The starting design was a nanobody seated against a helical face of the P-II family nitrogen regulator from Planctomycetales, with all three CDR loops engaged. Nothing was measured in the lab: the structures, and the verdict on each substitution, were computed predictions.

Target: MSDSSERFTLFVIILNQPDLLDDVLTGFLDIGVQGATVLESRGMGQIIRQEMPIFAGLAGMFGENTGSRMIFSVMPEGLAESVFKLVDEVAQQVNSPGAAVCFTLPVDQFRLPKR

Starting nanobody: QVQLVESGGGLVQAGDSLRLSCAASGRPVVFRAMAWFRQAPGKEREFVAAIIWIVEKTYYADSVRGRFTISKDNAKNTVNLRMNSLKSEDTAIYYCAAAVRGFRFDPYDPDDYNYWGQGTQVTVSS

Numbering is sequential along each chain rather than by an antibody scheme, and residues are the nanobody's unless marked as the target's. CDR1 stretched from target Q93 to target D30, CDR2 lay over target I31, L86 and E89, and CDR3 covered the helix from target D22 to L29. Framework K72 formed a salt bridge with target E89.

## Mutant 1: P28G+G102K

In CDR1, P28 rested against target Q93, while G102 in CDR3 only grazed target T26. Predicted binding after P28G+G102K improved, and the pair entered the baseline. Neither new residue made much contact, but I54 gained target K85 and R101 bridged to target D30. The V30 backbone bond to target Q93 went, as did the links from W53 and K72 to target E89. The loops may have resettled, though neither substitution could be credited alone.

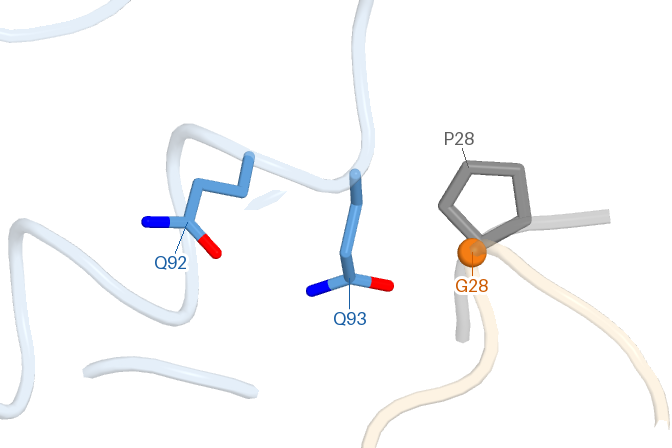
P28G beside target Q92 and Q93, with the old side chain in gray, the new in orange and target residues in blue. Throughout, dashed lines are the polar contacts of just the one model drawn; some don't hold up in repeat predictions, and the text doesn't count them.

## Mutant 2: G28Q+F103N

G28 brushed target Q93, and the CDR3 ring of F103 lay across target D22, L25 and T26. With G28Q+F103N in place, predicted binding fell sharply, and no reliable pose emerged. Trading a broad ring for a small amide was the likelier cause, although the glutamine could have contributed.

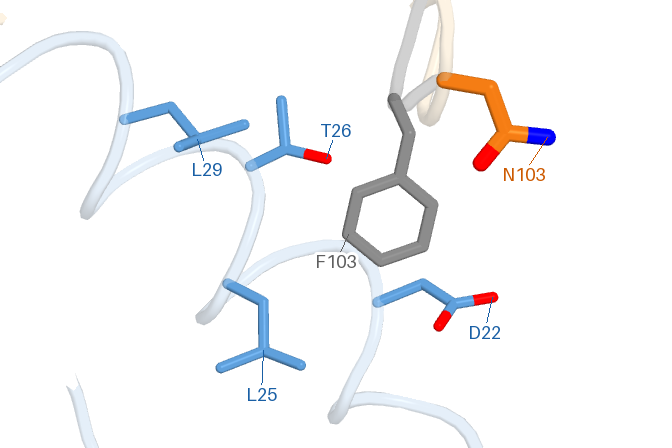
F103N with target D22, L25, T26 and L29.

## Mutant 3: R32Y

R32 in CDR1 pressed against target D30 and formed a salt bridge with it. R32Y was predicted to be a severe impairment, leaving the nanobody without a convincing placement. Tyrosine removed the positive charge, and its rigid ring probably fitted poorly beside the carboxylate.

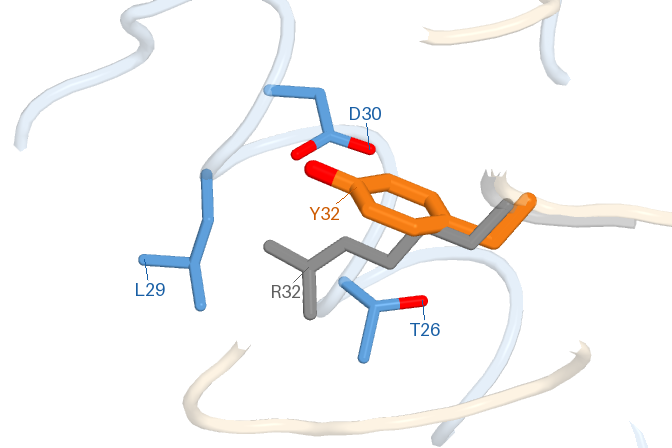
R32Y laid onto the baseline pose, near target T26, L29 and D30.

## Mutant 4: R32N

The same arginine, partner to target D30, became a short neutral amide. When R32N was modeled, the complex was essentially unaffected, and the baseline kept arginine. N32 lay against target D30 and hydrogen-bonded to it. Among other adjustments, W53 regained its bond to target E89 and R101 lost its bridge to target D30. Charge at position 32 thus seemed dispensable, pointing to shape as tyrosine's problem.

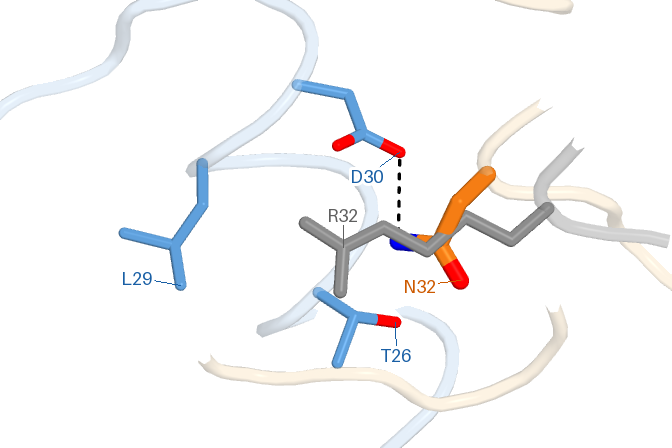
R32N near target T26, L29 and D30.

## Mutant 5: I52W+W53M

In CDR2, I52 leaned on target D30, while W53 scarcely reached target E89. Predicted binding after I52W+W53M was greatly reduced, with no dependable pose. An indole may have been too large at position 52, or removing one at 53 may have unsettled the loop.

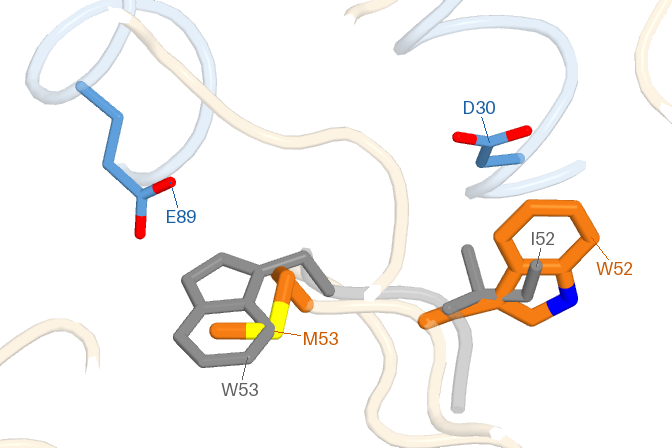
I52W+W53M with target D30 and E89.

## Mutant 6: F103R

Arginine replaced the ring that covered target D22, L25 and T26. With F103R in place, computed binding fell. R103 made a salt bridge with target D22 but gave up the ring's packing, and I54 slipped off target K85. An ion pair apparently could not repay the loss of a flat nonpolar surface against this helix.

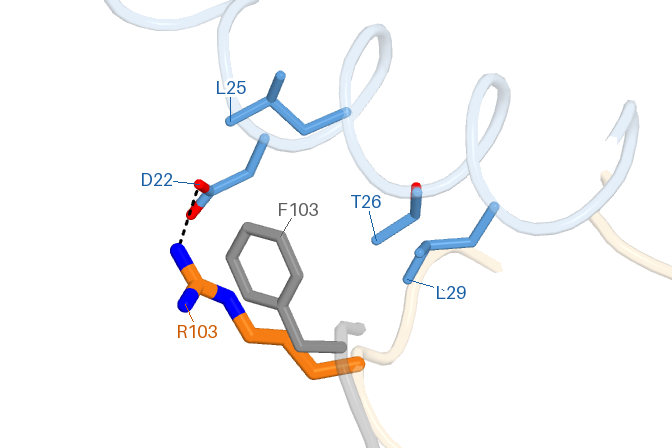
F103R beside target D22, L25, T26 and L29.

## Mutant 7: V55Y

V55 in CDR2 sat against target D30 and I31. V55Y came out as a major predicted impairment, and the complex could not be placed with confidence. A site that suited compact valine plausibly had no room for a phenol ring.

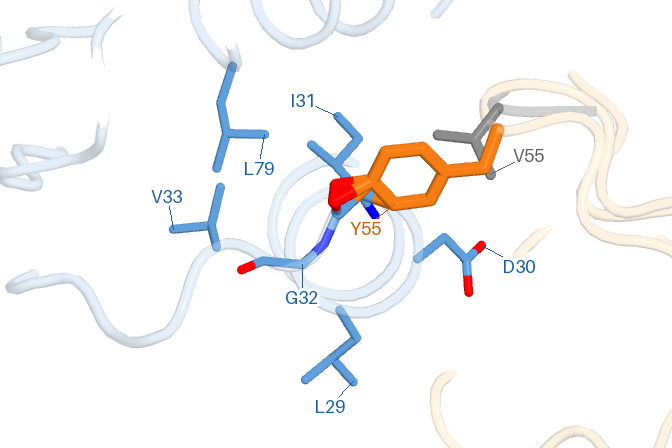
V55Y among target L29, D30, I31, G32, V33 and L79.

## Mutant 8: V30S

V30 in CDR1 touched target Q93. When V30S was modeled, the complex was stabilized, and serine joined the baseline. S30 kept that contact and restored the backbone hydrogen bond to target Q93. Removing valine's branch next to the main chain may have let the loop adopt better bonding geometry.

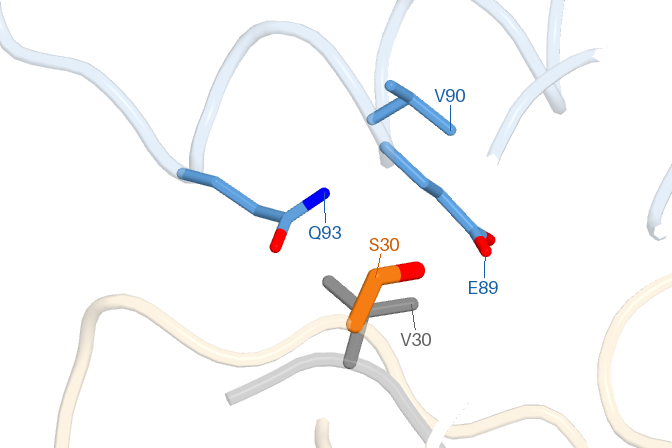
V30S with target E89, V90 and Q93.

## Mutant 9: V29A+R101K

V29 in CDR1 skimmed target Q93, while R101 in CDR3 lay on target D23 and bridged to target D30. With V29A+R101K in place, expected binding dropped. A29 made no consistent contact, and K101 paired with target D23 and hydrogen-bonded to target Q93. The pose shifted, and despite some new contacts, S30, R32 and I54 lost their packing on target Q93, D30 and I31 respectively. That displacement probably outweighed the gains, though either substitution could have driven it.

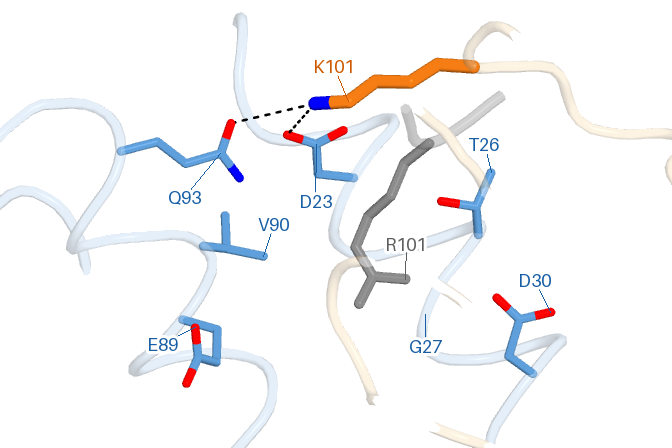
R101K with target residues including D23, D30 and Q93.

## Mutant 10: G28R+R32Y

G28 had only a glancing contact with target Q93, whereas R32 held its salt bridge to target D30. G28R+R32Y was a large predicted setback, with no trustworthy pose. R32Y had done the same alone, so the tyrosine was probably explanation enough, and an arginine elsewhere in CDR1 did not rescue it.

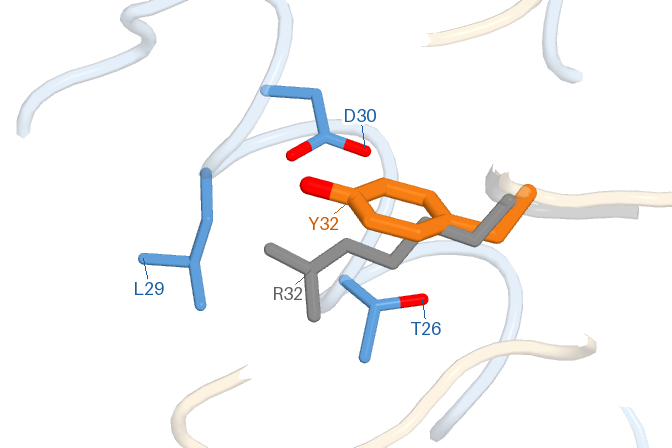
R32Y superposed on the baseline pose, with target T26, L29 and D30.

## Mutant 11: F103D

Aspartate replaced the phenylalanine spanning target D22, L25 and T26. When F103D was modeled, the complex was strongly destabilized and had no well-defined arrangement. The likely penalty was twofold: the ring's packing was gone, and a negative charge faced target D22.

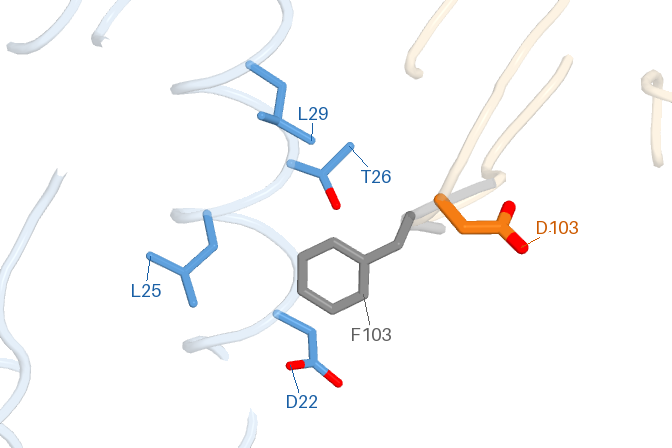
F103D alongside target D22, L25, T26 and L29.

## Mutant 12: G28I

G28, lacking a side chain, still hardly met target Q93. Predicted binding after G28I improved, and the substitution was carried forward. I28 settled against target Q92, presumably extending the interface by covering the aliphatic part of that glutamine.

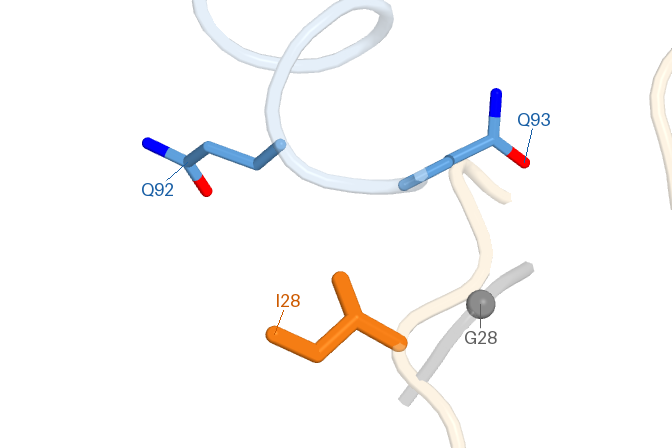
G28I beside target Q92 and Q93.

## Mutant 13: S30Y

S30 now contacted target V90 and Q93, with its backbone bonded to the latter. With S30Y in place, predicted binding fell steeply. Y30 touched only target Q93, without the hydrogen bond. I28 left target Q92, and target D30 lost both the R32 packing and the R101 bridge. In this setting the ring seemed to pry its neighbors away without finding a seat itself.

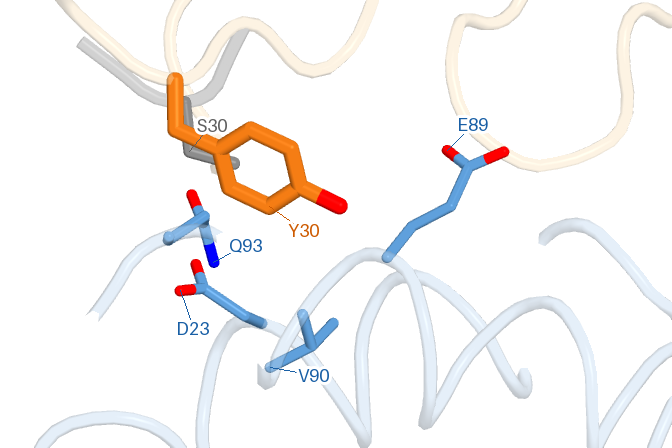
S30Y, with the old binder laid onto the new pose, near target D23, E89, V90 and Q93.

## Mutant 14: S30R+R32S

This mutant exchanged the serine on target V90 and Q93 with the arginine on target D30. S30R+R32S amounted to a severe predicted impairment. R30 bridged to target D30, hydrogen-bonded to target T26 and the target D23 backbone, and touched target L86, while S32 also bonded to target D30. These bonds did not explain the decline. The cost more likely lay in position 30 leaving target V90 and Q93, I28 leaving target Q92, and I54 leaving target L86.

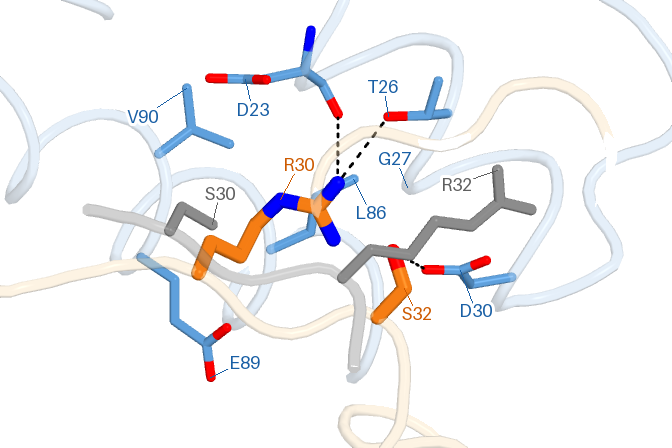
S30R+R32S with target residues including D23, T26, D30 and L86.

## Mutant 15: S30Y+F103Y

Tyrosines replaced both S30, on target V90 and Q93, and F103, on target D22, L25 and T26. When S30Y+F103Y was modeled, the complex was stabilized, and both entered the baseline. Y30 now lay among target D23, L86, E89, V90 and Q93, keeping the backbone bond to the last. Y103 covered target D22, L25 and L29, with a hydrogen bond to target D22 and a backbone bond to target T26. R32 gained target T26, although R101 lost its bridge to target D30.

Since S30Y alone had fared so badly, its effect depended on F103Y. Perhaps the new CDR3 bonds held the nanobody where Y30 could fit between the helices. F103Y was never tried by itself.

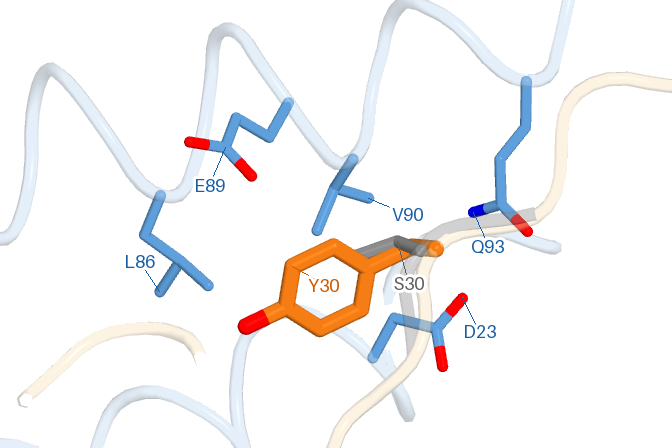
S30Y among target D23, L86, E89, V90 and Q93.

## Mutant 16: I52Y+I54F

In CDR2, I52 met target D30, and I54 nestled among target I31, K85 and L86. Predicted binding after I52Y+I54F was much reduced, and no credible pose remained. Aromatic bulk probably overfilled a closely fitted surface, though either ring could have been responsible.

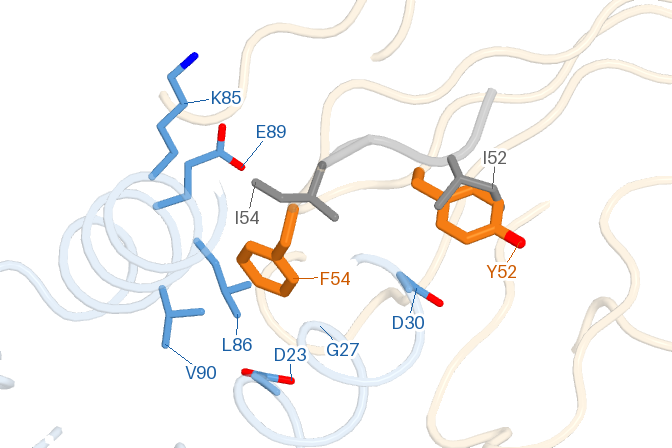
I52Y+I54F with target residues including D30, K85, L86 and E89.

## What the predictions favored

The best design was mutant 15, which differed from the start by P28I+V30Y+G102K+F103Y. Its interface was confidently modeled, and its predicted binding was far better than the starting nanobody's.

Final nanobody: QVQLVESGGGLVQAGDSLRLSCAASGRIVYFRAMAWFRQAPGKEREFVAAIIWIVEKTYYADSVRGRFTISKDNAKNTVNLRMNSLKSEDTAIYYCAAAVRKYRFDPYDPDDYNYWGQGTQVTVSS

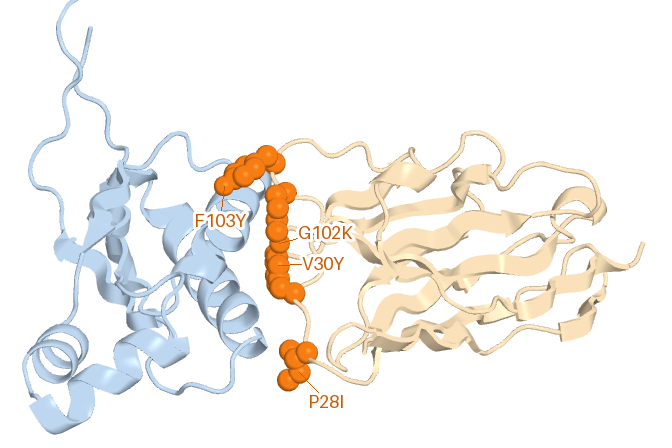
The whole final complex, with the target in pale blue, the binder in pale orange and side chains that differ from the start as orange spheres.

The predictions favored an aromatic ring at position 103, across target D22, L25 and L29, and a tyrosine at 30 reaching target L86, V90 and Q93. Y30 was favored only alongside Y103; with F103, serine served best. Isoleucine at 28 added packing on target Q92. Position 32 called for a polar partner to target D30, either arginine or asparagine. In CDR2, aliphatic I52, I54 and V55 suited the surface around target D30, I31 and L86. K102 paired with target D23, W53 bonded to target E89 and framework K76 to target Q92, though their separate contributions were untested.

The predictions argued against replacing the ring at 103 with a charged side chain, putting tyrosine at 32 or 55, and, less certainly, adding aromatics at 52 or 54. They also disfavored new salt bridges that came at the expense of established packing.